# Mutational analysis of a nanobody against a Klebsiella FimD/PapC domain

The target is a FimD/PapC C-terminal domain-containing protein from Klebsiella.

Target sequence: MKISYQARQGYPLLITVTGAAHPLPFGTEVHDASGRTVGYVGQGGQIYARVEQVRGVLTVRAGEQSCRLAYVLSNGQAETLEQLSLRCE

Starting nanobody, numbered sequentially rather than by an antibody scheme: QVQLQESGGGLVQAGGSLRLSCAASGSISGSYFVGWYRQAPGKQRELVAVIFAGLTSYADSVKGRFTISRDNAKNTVYLQMDSLRPEDTAVYYCNAHELGGGGAKYWGQGTQVTVSS

A model of the two together, with the target as the first chain:
């Protein structure tokens, strides 16, 4: 029997957001390109997230405000917190 | 399947303290975003404290008075609530949300906290 892999490894992120017109509200959900919740806005407007790919796009929507965050991990070590600074676009 | 059970609620006078516990029946790994929410009568449920990947974060309304912590050996998350005010009166819910994986989300049944003046 061949057992080749384990699912569910991911990359926890702490994201500092720049360029937002208004501070992102605490507790706002953060979604990936497929619409799954992968994070939340914490205190200070930072985003706490866990992603499964080393690059991608995150979206935060709060009322009329929308923020697109494109990321590429520099370390890419699974289950190791990575800190990023991303521009809200 | 994980089940969450809150405990530690009750009636307390303003200025007092309570410690809430959220015990999980199964393993909650570090991939879980674990939060305490509260819902007062006639209001929407709001996030007040969270622990994720060893980091903690608090809503402005409770910062400096509430402390979230985790005991991995007991599979339990705590909310220490100090300097309680009547506006903290609510049902408090524990939530665990698996980020990035299958998206599993679990809620407890809630525990009532009542702060009298």
């Amino acid at each position: 029997m061949k057992i080749s892999y384990q699912a569910r490894q991911g990359y926890p992120l702490l994201i500092t957001v720049t360029g937002a017109a208004h501070p992102l509200p605490f507790g706002t959900e953060v979604h990936d390109a497929s619409g799954r919740t992968v994070g939340y806005v914490g205190q200070g407007g930072q985003i706490y997230a866990r992603v499964e790919q080393v690059r991608g796009v995150l979206t935060v929507r709060a009322g009329e405000q929308s923020c697109r965050l494109a990321y590429v991990l520099s370390n890419g070590q699974a289950e190791t917190l990575e800190q990023l600074s991303l521009r809200c676009e | 399947q994980v089940q969450l059970q809150e405990s530690g609620g009750g009636l307390v006078q303003a200025g007092g303290s309570l410690r809430l516990s959220c015990a999980a029946s199964g393993s909650i790994s570090g991939s879980y975003f674990v939060g305490w929410y509260r819902q007062a009568p006639g209001k929407q449920r709001e996030l007040v404290a969270v622990i994720f990947a060893g980091l903690t974060s608090y809503a402005d309304s409770v910062k400096g008075r509430f402390t979230i912590s985790r005991d991995n050996a007991k599979n339990t998350v705590y909310l220490q609530m100090d300097s309680l005010r009547p506006e903290d009166t609510a049902v408090y819910y524990c939530n665990a949300h698996e980020l990035g994986g299958g998206g599993a989300k679990y809620w407890g049944q809630g525990t009532q906290v009542t702060v009298s003046s």

All structures and binding outcomes here are computed predictions, not measurements.

## 1. L99Y

Once L99Y is introduced, the nanobody becomes a much weaker binder in the prediction. The original CDR3 leucine rests against target V38, G39, Y40 and R50, and its backbone hydrogen-bonds to R50. Tyrosine keeps only the packing with R50, suggesting that its ring fits this site poorly. The starting design remains the baseline.

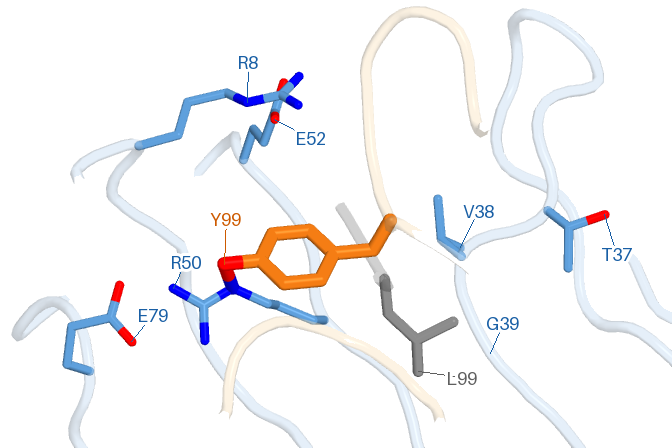
L99Y near target V38, G39 and R50, with the old side chain gray, the new one orange and target residues blue. Dashes in these pictures mark polar contacts in a single prediction; the discussion ignores those that don't recur across predictions.

## 2. A59W

The next mutant, A59W, is predicted to bind about as tightly as the baseline. Alanine and tryptophan at this CDR2 position both touch target F26, so the larger side chain finds no new partner. The mutation is not kept.

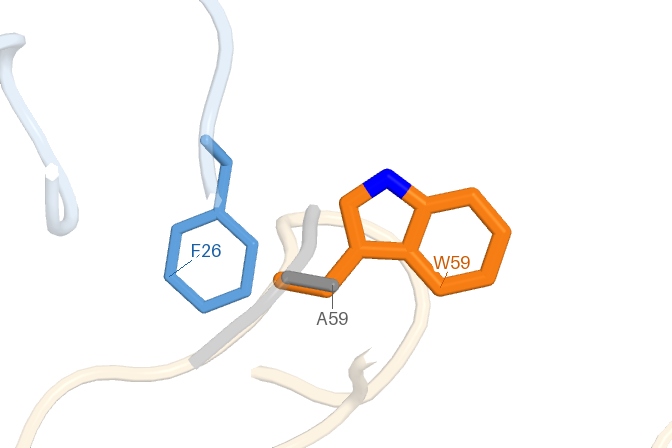
A59W beside target F26.

## 3. G101K

The G101K mutant looks neither better nor worse than the baseline in predicted binding. This CDR3 residue's backbone hydrogen bond moves from target E52 to R36, and binder L99 loses contact with target G39. The added positive charge forms no salt bridge, and glycine stays.

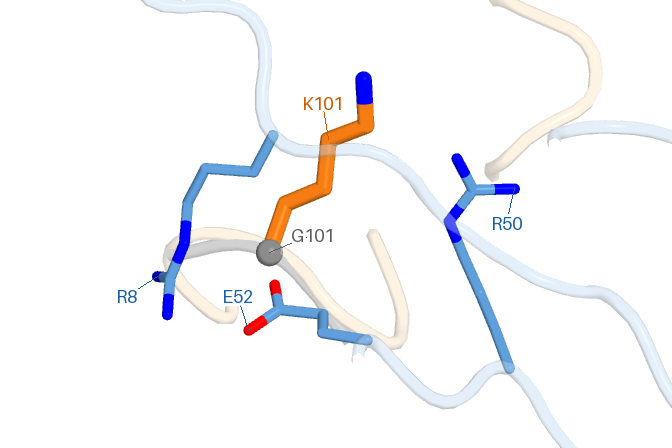
G101K near target R8, R50 and E52.

## 4. L99Y and G101F

Together, L99Y and G101F greatly weaken predicted affinity. Binder Y99 touches target T37, V38 and R50 but lacks leucine's contacts with G39 and Y40. Binder F101 keeps the backbone hydrogen bond to target E52 and adds one to R8. L99Y was similarly costly alone, so it probably explains the loss. Neither mutation is kept.

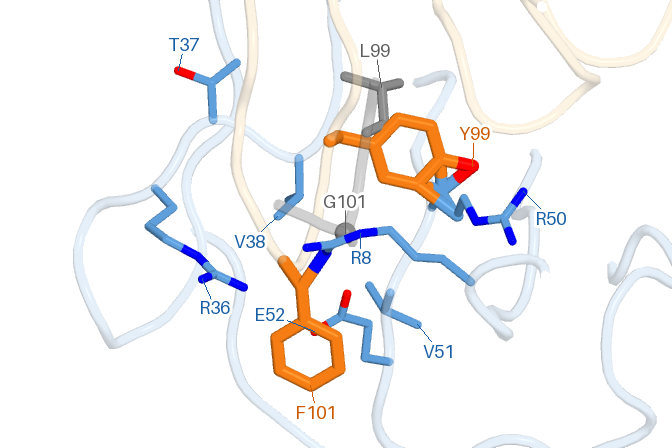
L99Y and G101F among target R8, T37, V38, R50 and E52.

## 5. F33W and G101N

Against the baseline, F33W with G101N is predicted to be weaker. In CDR1, tryptophan preserves phenylalanine's contact with target Y40 and also reaches Y48. Binder N101 gives up the backbone hydrogen bond to target E52 and only grazes E52 and R8. Either mutation could be responsible, and both are dropped.

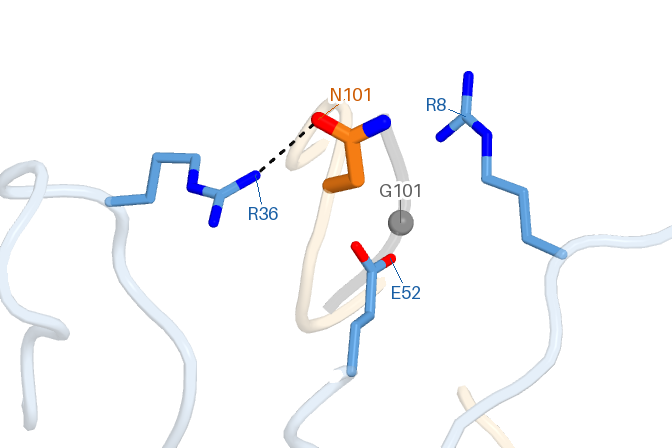
G101N near target R8, R36 and E52.

## 6. L55T and G102L

Introduced into the baseline, L55T and G102L produce a large loss in predicted binding. Binder L55, in CDR2, spans a hydrophobic patch of target L14, Y48 and L81, whereas the shorter, polar threonine reaches only Y48. In CDR3, G102 brushes target R8, and leucine has no stable partner. Poorer coverage of the patch is a plausible cause, but the effects are not separated. The pair is discarded.

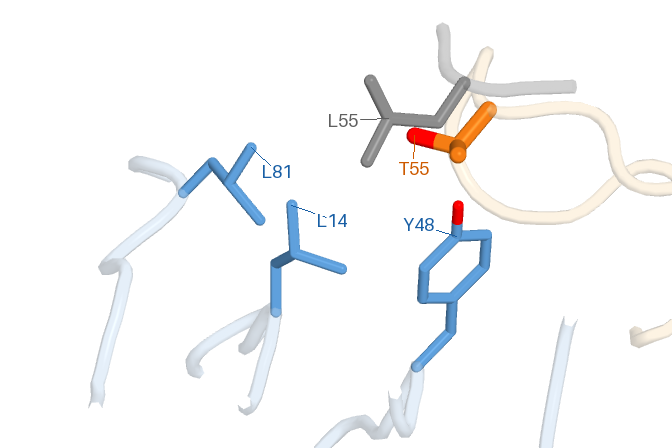
L55T with target L14, Y48 and L81.

## 7. F33K

With F33K, the nanobody is predicted to be neither a tighter nor a weaker binder. Lysine still lies against target Y40, so an aromatic ring seems unnecessary here. Gains and losses elsewhere may cancel: binder V50 and F52 gain target Y40 and binder S57 gains target F26, while F52 loses target P12 and Y48 and binder L55 loses target L14. The baseline stands.

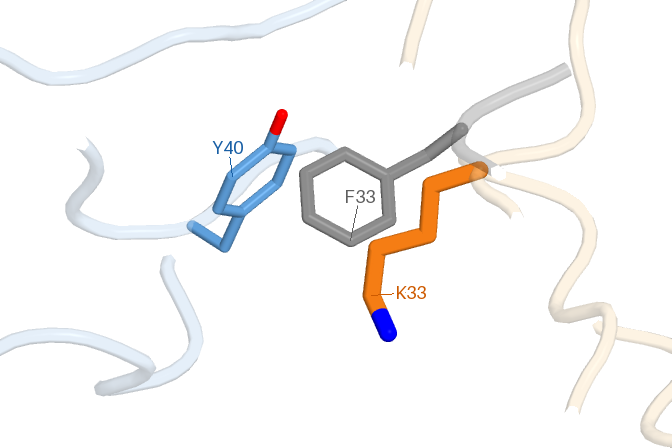
F33K beside target Y40.

## 8. S31A and T56S

This mutant combines S31A and T56S, and is predicted to bind more tightly than the baseline. In CDR1, alanine touches target R50 as serine did. In CDR2, position 56 remains in marginal contact with target Q43 and Y48. A new backbone-to-backbone hydrogen bond between binder G100 and target T37 may explain the gain, but neither mutation can be credited alone. Both enter the baseline.

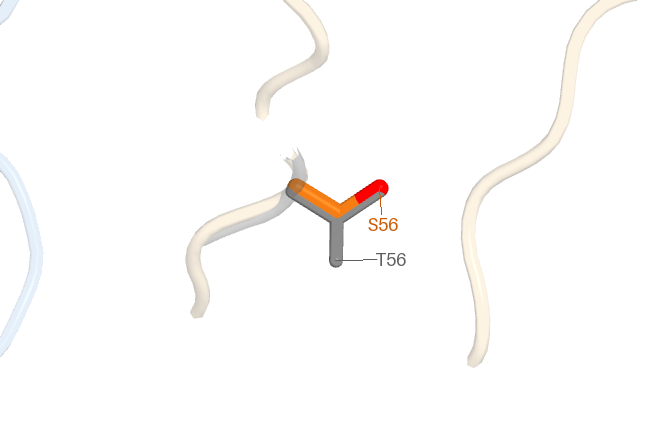
T56S, with no target residue close enough to be drawn.

## 9. K105A

The K105A mutant looks like a much worse binder than the baseline in the prediction. Here the baseline's CDR3 lysine forms a salt bridge with target E29, while alanine makes no lasting contact. Binder L55 also slips away from target L14 and L81. The charge pair may help hold the nanobody in position, and lysine is retained.

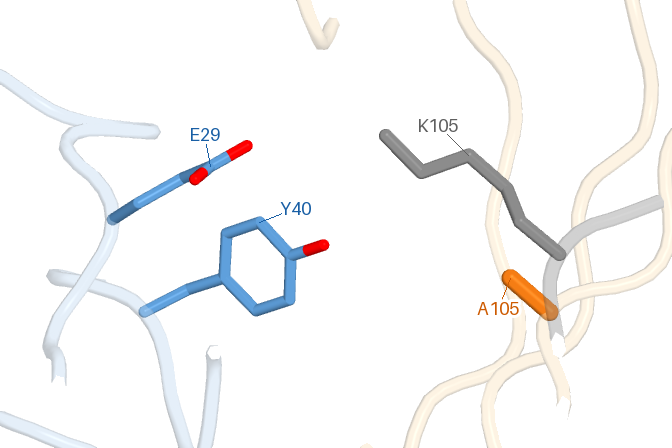
K105A near target E29 and Y40.

## 10. Y58F and L99N

Y58F and L99N together sharply reduce predicted affinity. The pose shifts, and binder F58 in CDR2 loses the backbone hydrogen bond to target Q43, only skimming Q43 and F26. Binder N99 touches target R50 but not V38, G39 or Y40. Polar asparagine is probably a poor substitute for leucine there, although Y58F may contribute. Both are rejected.

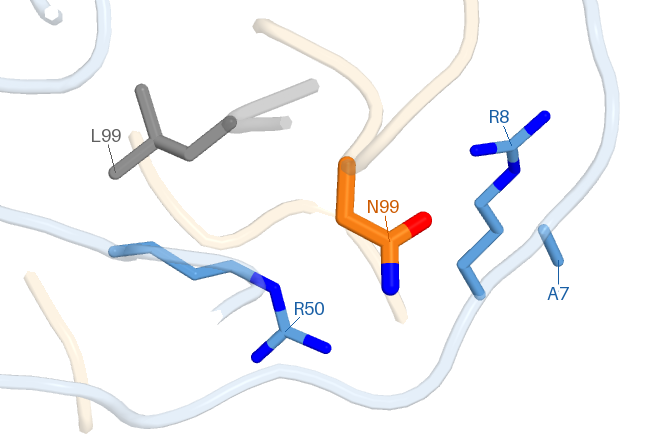
L99N near target A7, R8 and R50, with the old binder laid onto the new pose.

## 11. L55Y

Relative to the baseline, L55Y is far weaker in predicted binding. Tyrosine keeps the contacts with target Y48 and L81 but misses L14. Neither it nor the smaller threonine covers the whole patch, which suggests that leucine's branched, nonpolar shape matters. Leucine stays.

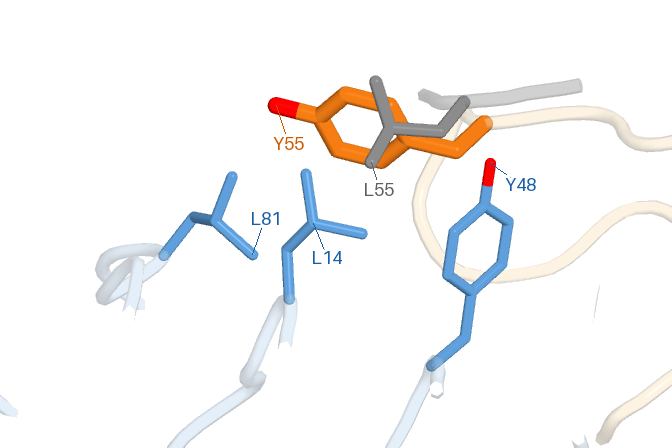
L55Y with target L14, Y48 and L81.

## 12. L99Y

Introduced into the current baseline, which carries S31A and T56S, L99Y produces a large loss in predicted binding. Tyrosine touches and hydrogen-bonds to target R50 but leaves V38, G39 and Y40. The backbone bond between binder G100 and target T37 also disappears. The new polar contact apparently cannot replace leucine's broader packing, and the mutation is dropped.

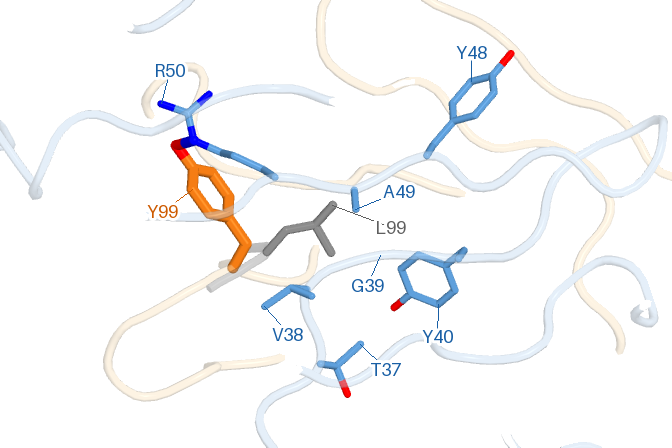
L99Y among target V38, G39, Y40 and R50.

## 13. F52M and H97Y

Once F52M and H97Y are introduced, the nanobody is expected to bind much more weakly. Binder F52, in CDR2, covers target P12, Y48, A49 and R50, while methionine holds only Y48. In CDR3, Y97 preserves histidine's contacts with target T37 and Y40 and adds a hydrogen bond to E29. The pose shifts, and binder L99 loses target G39 and Y40. Removing the broad phenyl ring may be costly, but neither mutation is isolated and neither is kept.

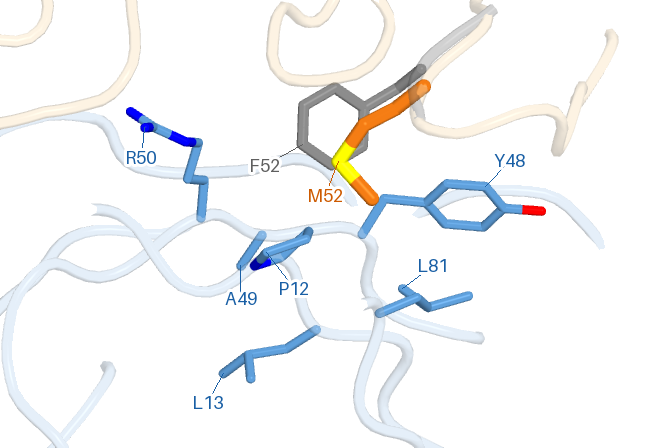
F52M with target P12, Y48, A49 and R50.

## 14. H97T

Tested alone, H97T gives a far looser predicted binder than the baseline. Histidine lies against target T37 and Y40 and hydrogen-bonds to Y40. Threonine keeps only the packing with Y40, probably because it is too short for the rest. A new backbone hydrogen bond from binder G101 to target R36 does not compensate, and histidine stays.

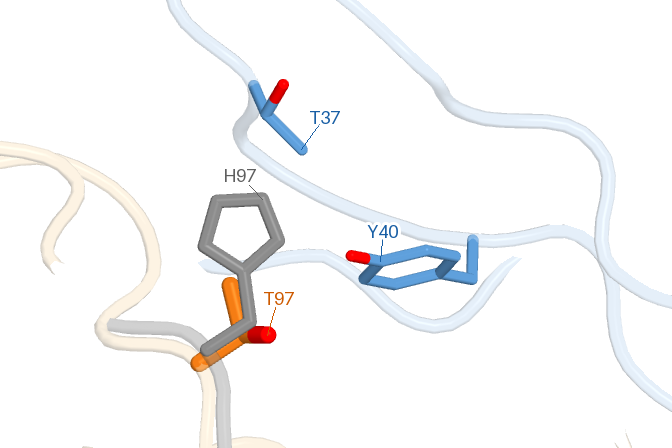
H97T with target T37 and Y40.

## 15. G100L

The G100L mutant looks like a worse binder than the baseline in the prediction. Leucine reaches target R50, V51 and E52, but glycine's backbone hydrogen bond with target T37 is lost, and binder L99 withdraws from target G39 and Y40. Glycine may permit a CDR3 conformation that seats L99 well, and it is retained.

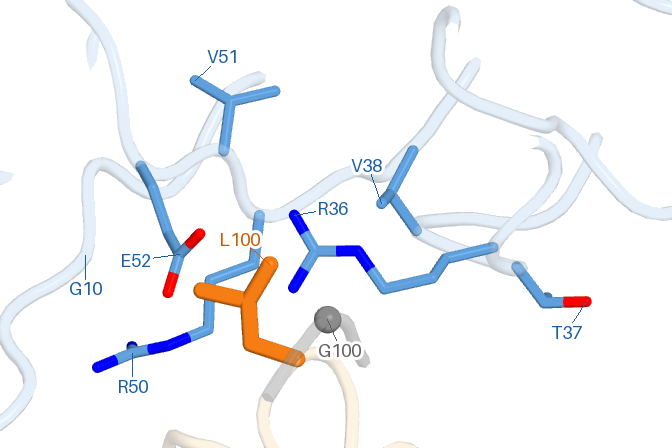
G100L near target T37, R50, V51 and E52.

## 16. F33L

F33L improves predicted affinity for the target. In this baseline, phenylalanine touches target Y40 and Y48. Leucine keeps Y40, while binder V50 gains contact with target Y48. A compact hydrophobic side chain may let the surfaces fit more closely, consistent with the lack of gain from lysine or from the tryptophan-containing mutant. F33L joins the baseline.

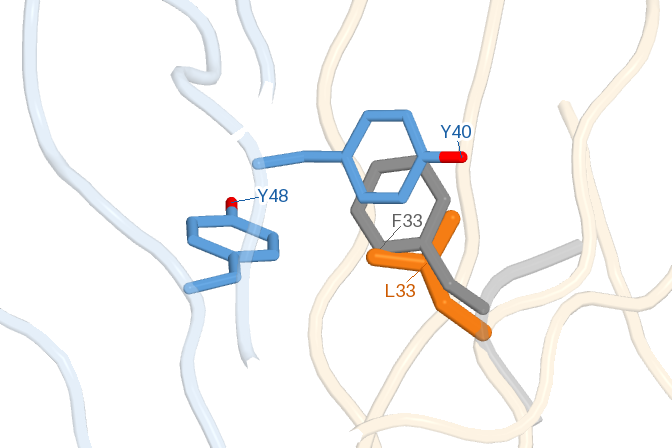
F33L with target Y40 and Y48.

## 17. S57G

Compared with the baseline, S57G is predicted to be stronger. The CDR2 serine contacts target Q43 and Y48 and hydrogen-bonds to the Q43 backbone, whereas glycine only grazes these residues and F26. Elsewhere, binder V50 gains target F26 and framework K63 gains target Q43. The local losses do not explain the improvement, though removing the side chain may let neighboring residues settle closer. S57G is kept.

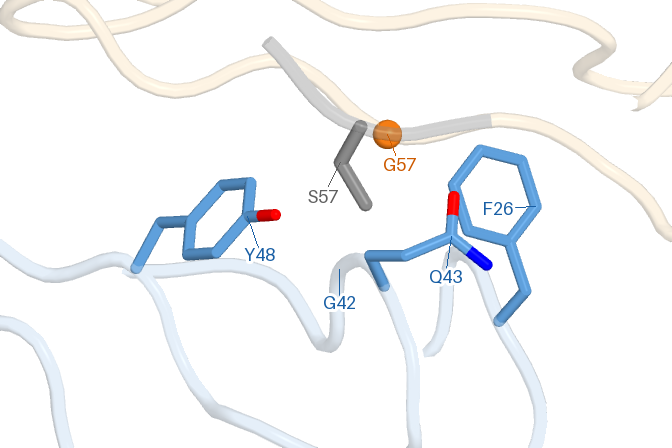
S57G near target F26, Q43 and Y48.

## Final design and target preferences

The best design carries S31A, F33L, T56S and S57G, and is predicted to bind far better than the starting nanobody, with a confidently modelled interface.

Final sequence: QVQLQESGGGLVQAGGSLRLSCAASGSISGAYLVGWYRQAPGKQRELVAVIFAGLSGYADSVKGRFTISRDNAKNTVYLQMDSLRPEDTAVYYCNAHELGGGGAKYWGQGTQVTVSS

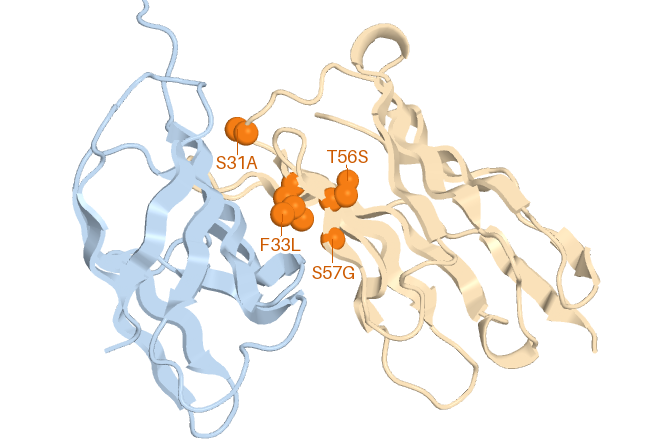
The final complex, with the target pale blue, the binder pale orange and side chains that differ from the start as orange spheres.

The predictions favor hydrophobic side chains that fit closely against the target's strands. Binder L99 covers target V38, G39, Y40, A49 and R50, and binder L55 covers target L14, Y48 and L81. Every mutant replacing either leucine fares far worse. Binder F52 spans target P12, Y48, A49 and R50, although the case for keeping its ring rests on a double mutant.

Among polar contacts, the predictions favor binder H97 hydrogen-bonding to target Y40, and glycine at binder position 100 for its backbone bond with target T37. Binder K105 is also worth keeping, although its salt bridge with target E29 is not an established contact in the final model.

Predicted gains come from smaller side chains: leucine at binder position 33, glycine at 57, and alanine at 31 paired with serine at 56. Tryptophan at 59 and lysine at 101 are tolerated without benefit. The changes to avoid are tyrosine or small polar residues at 55 and 99, threonine at 97, leucine at 100 and alanine at 105.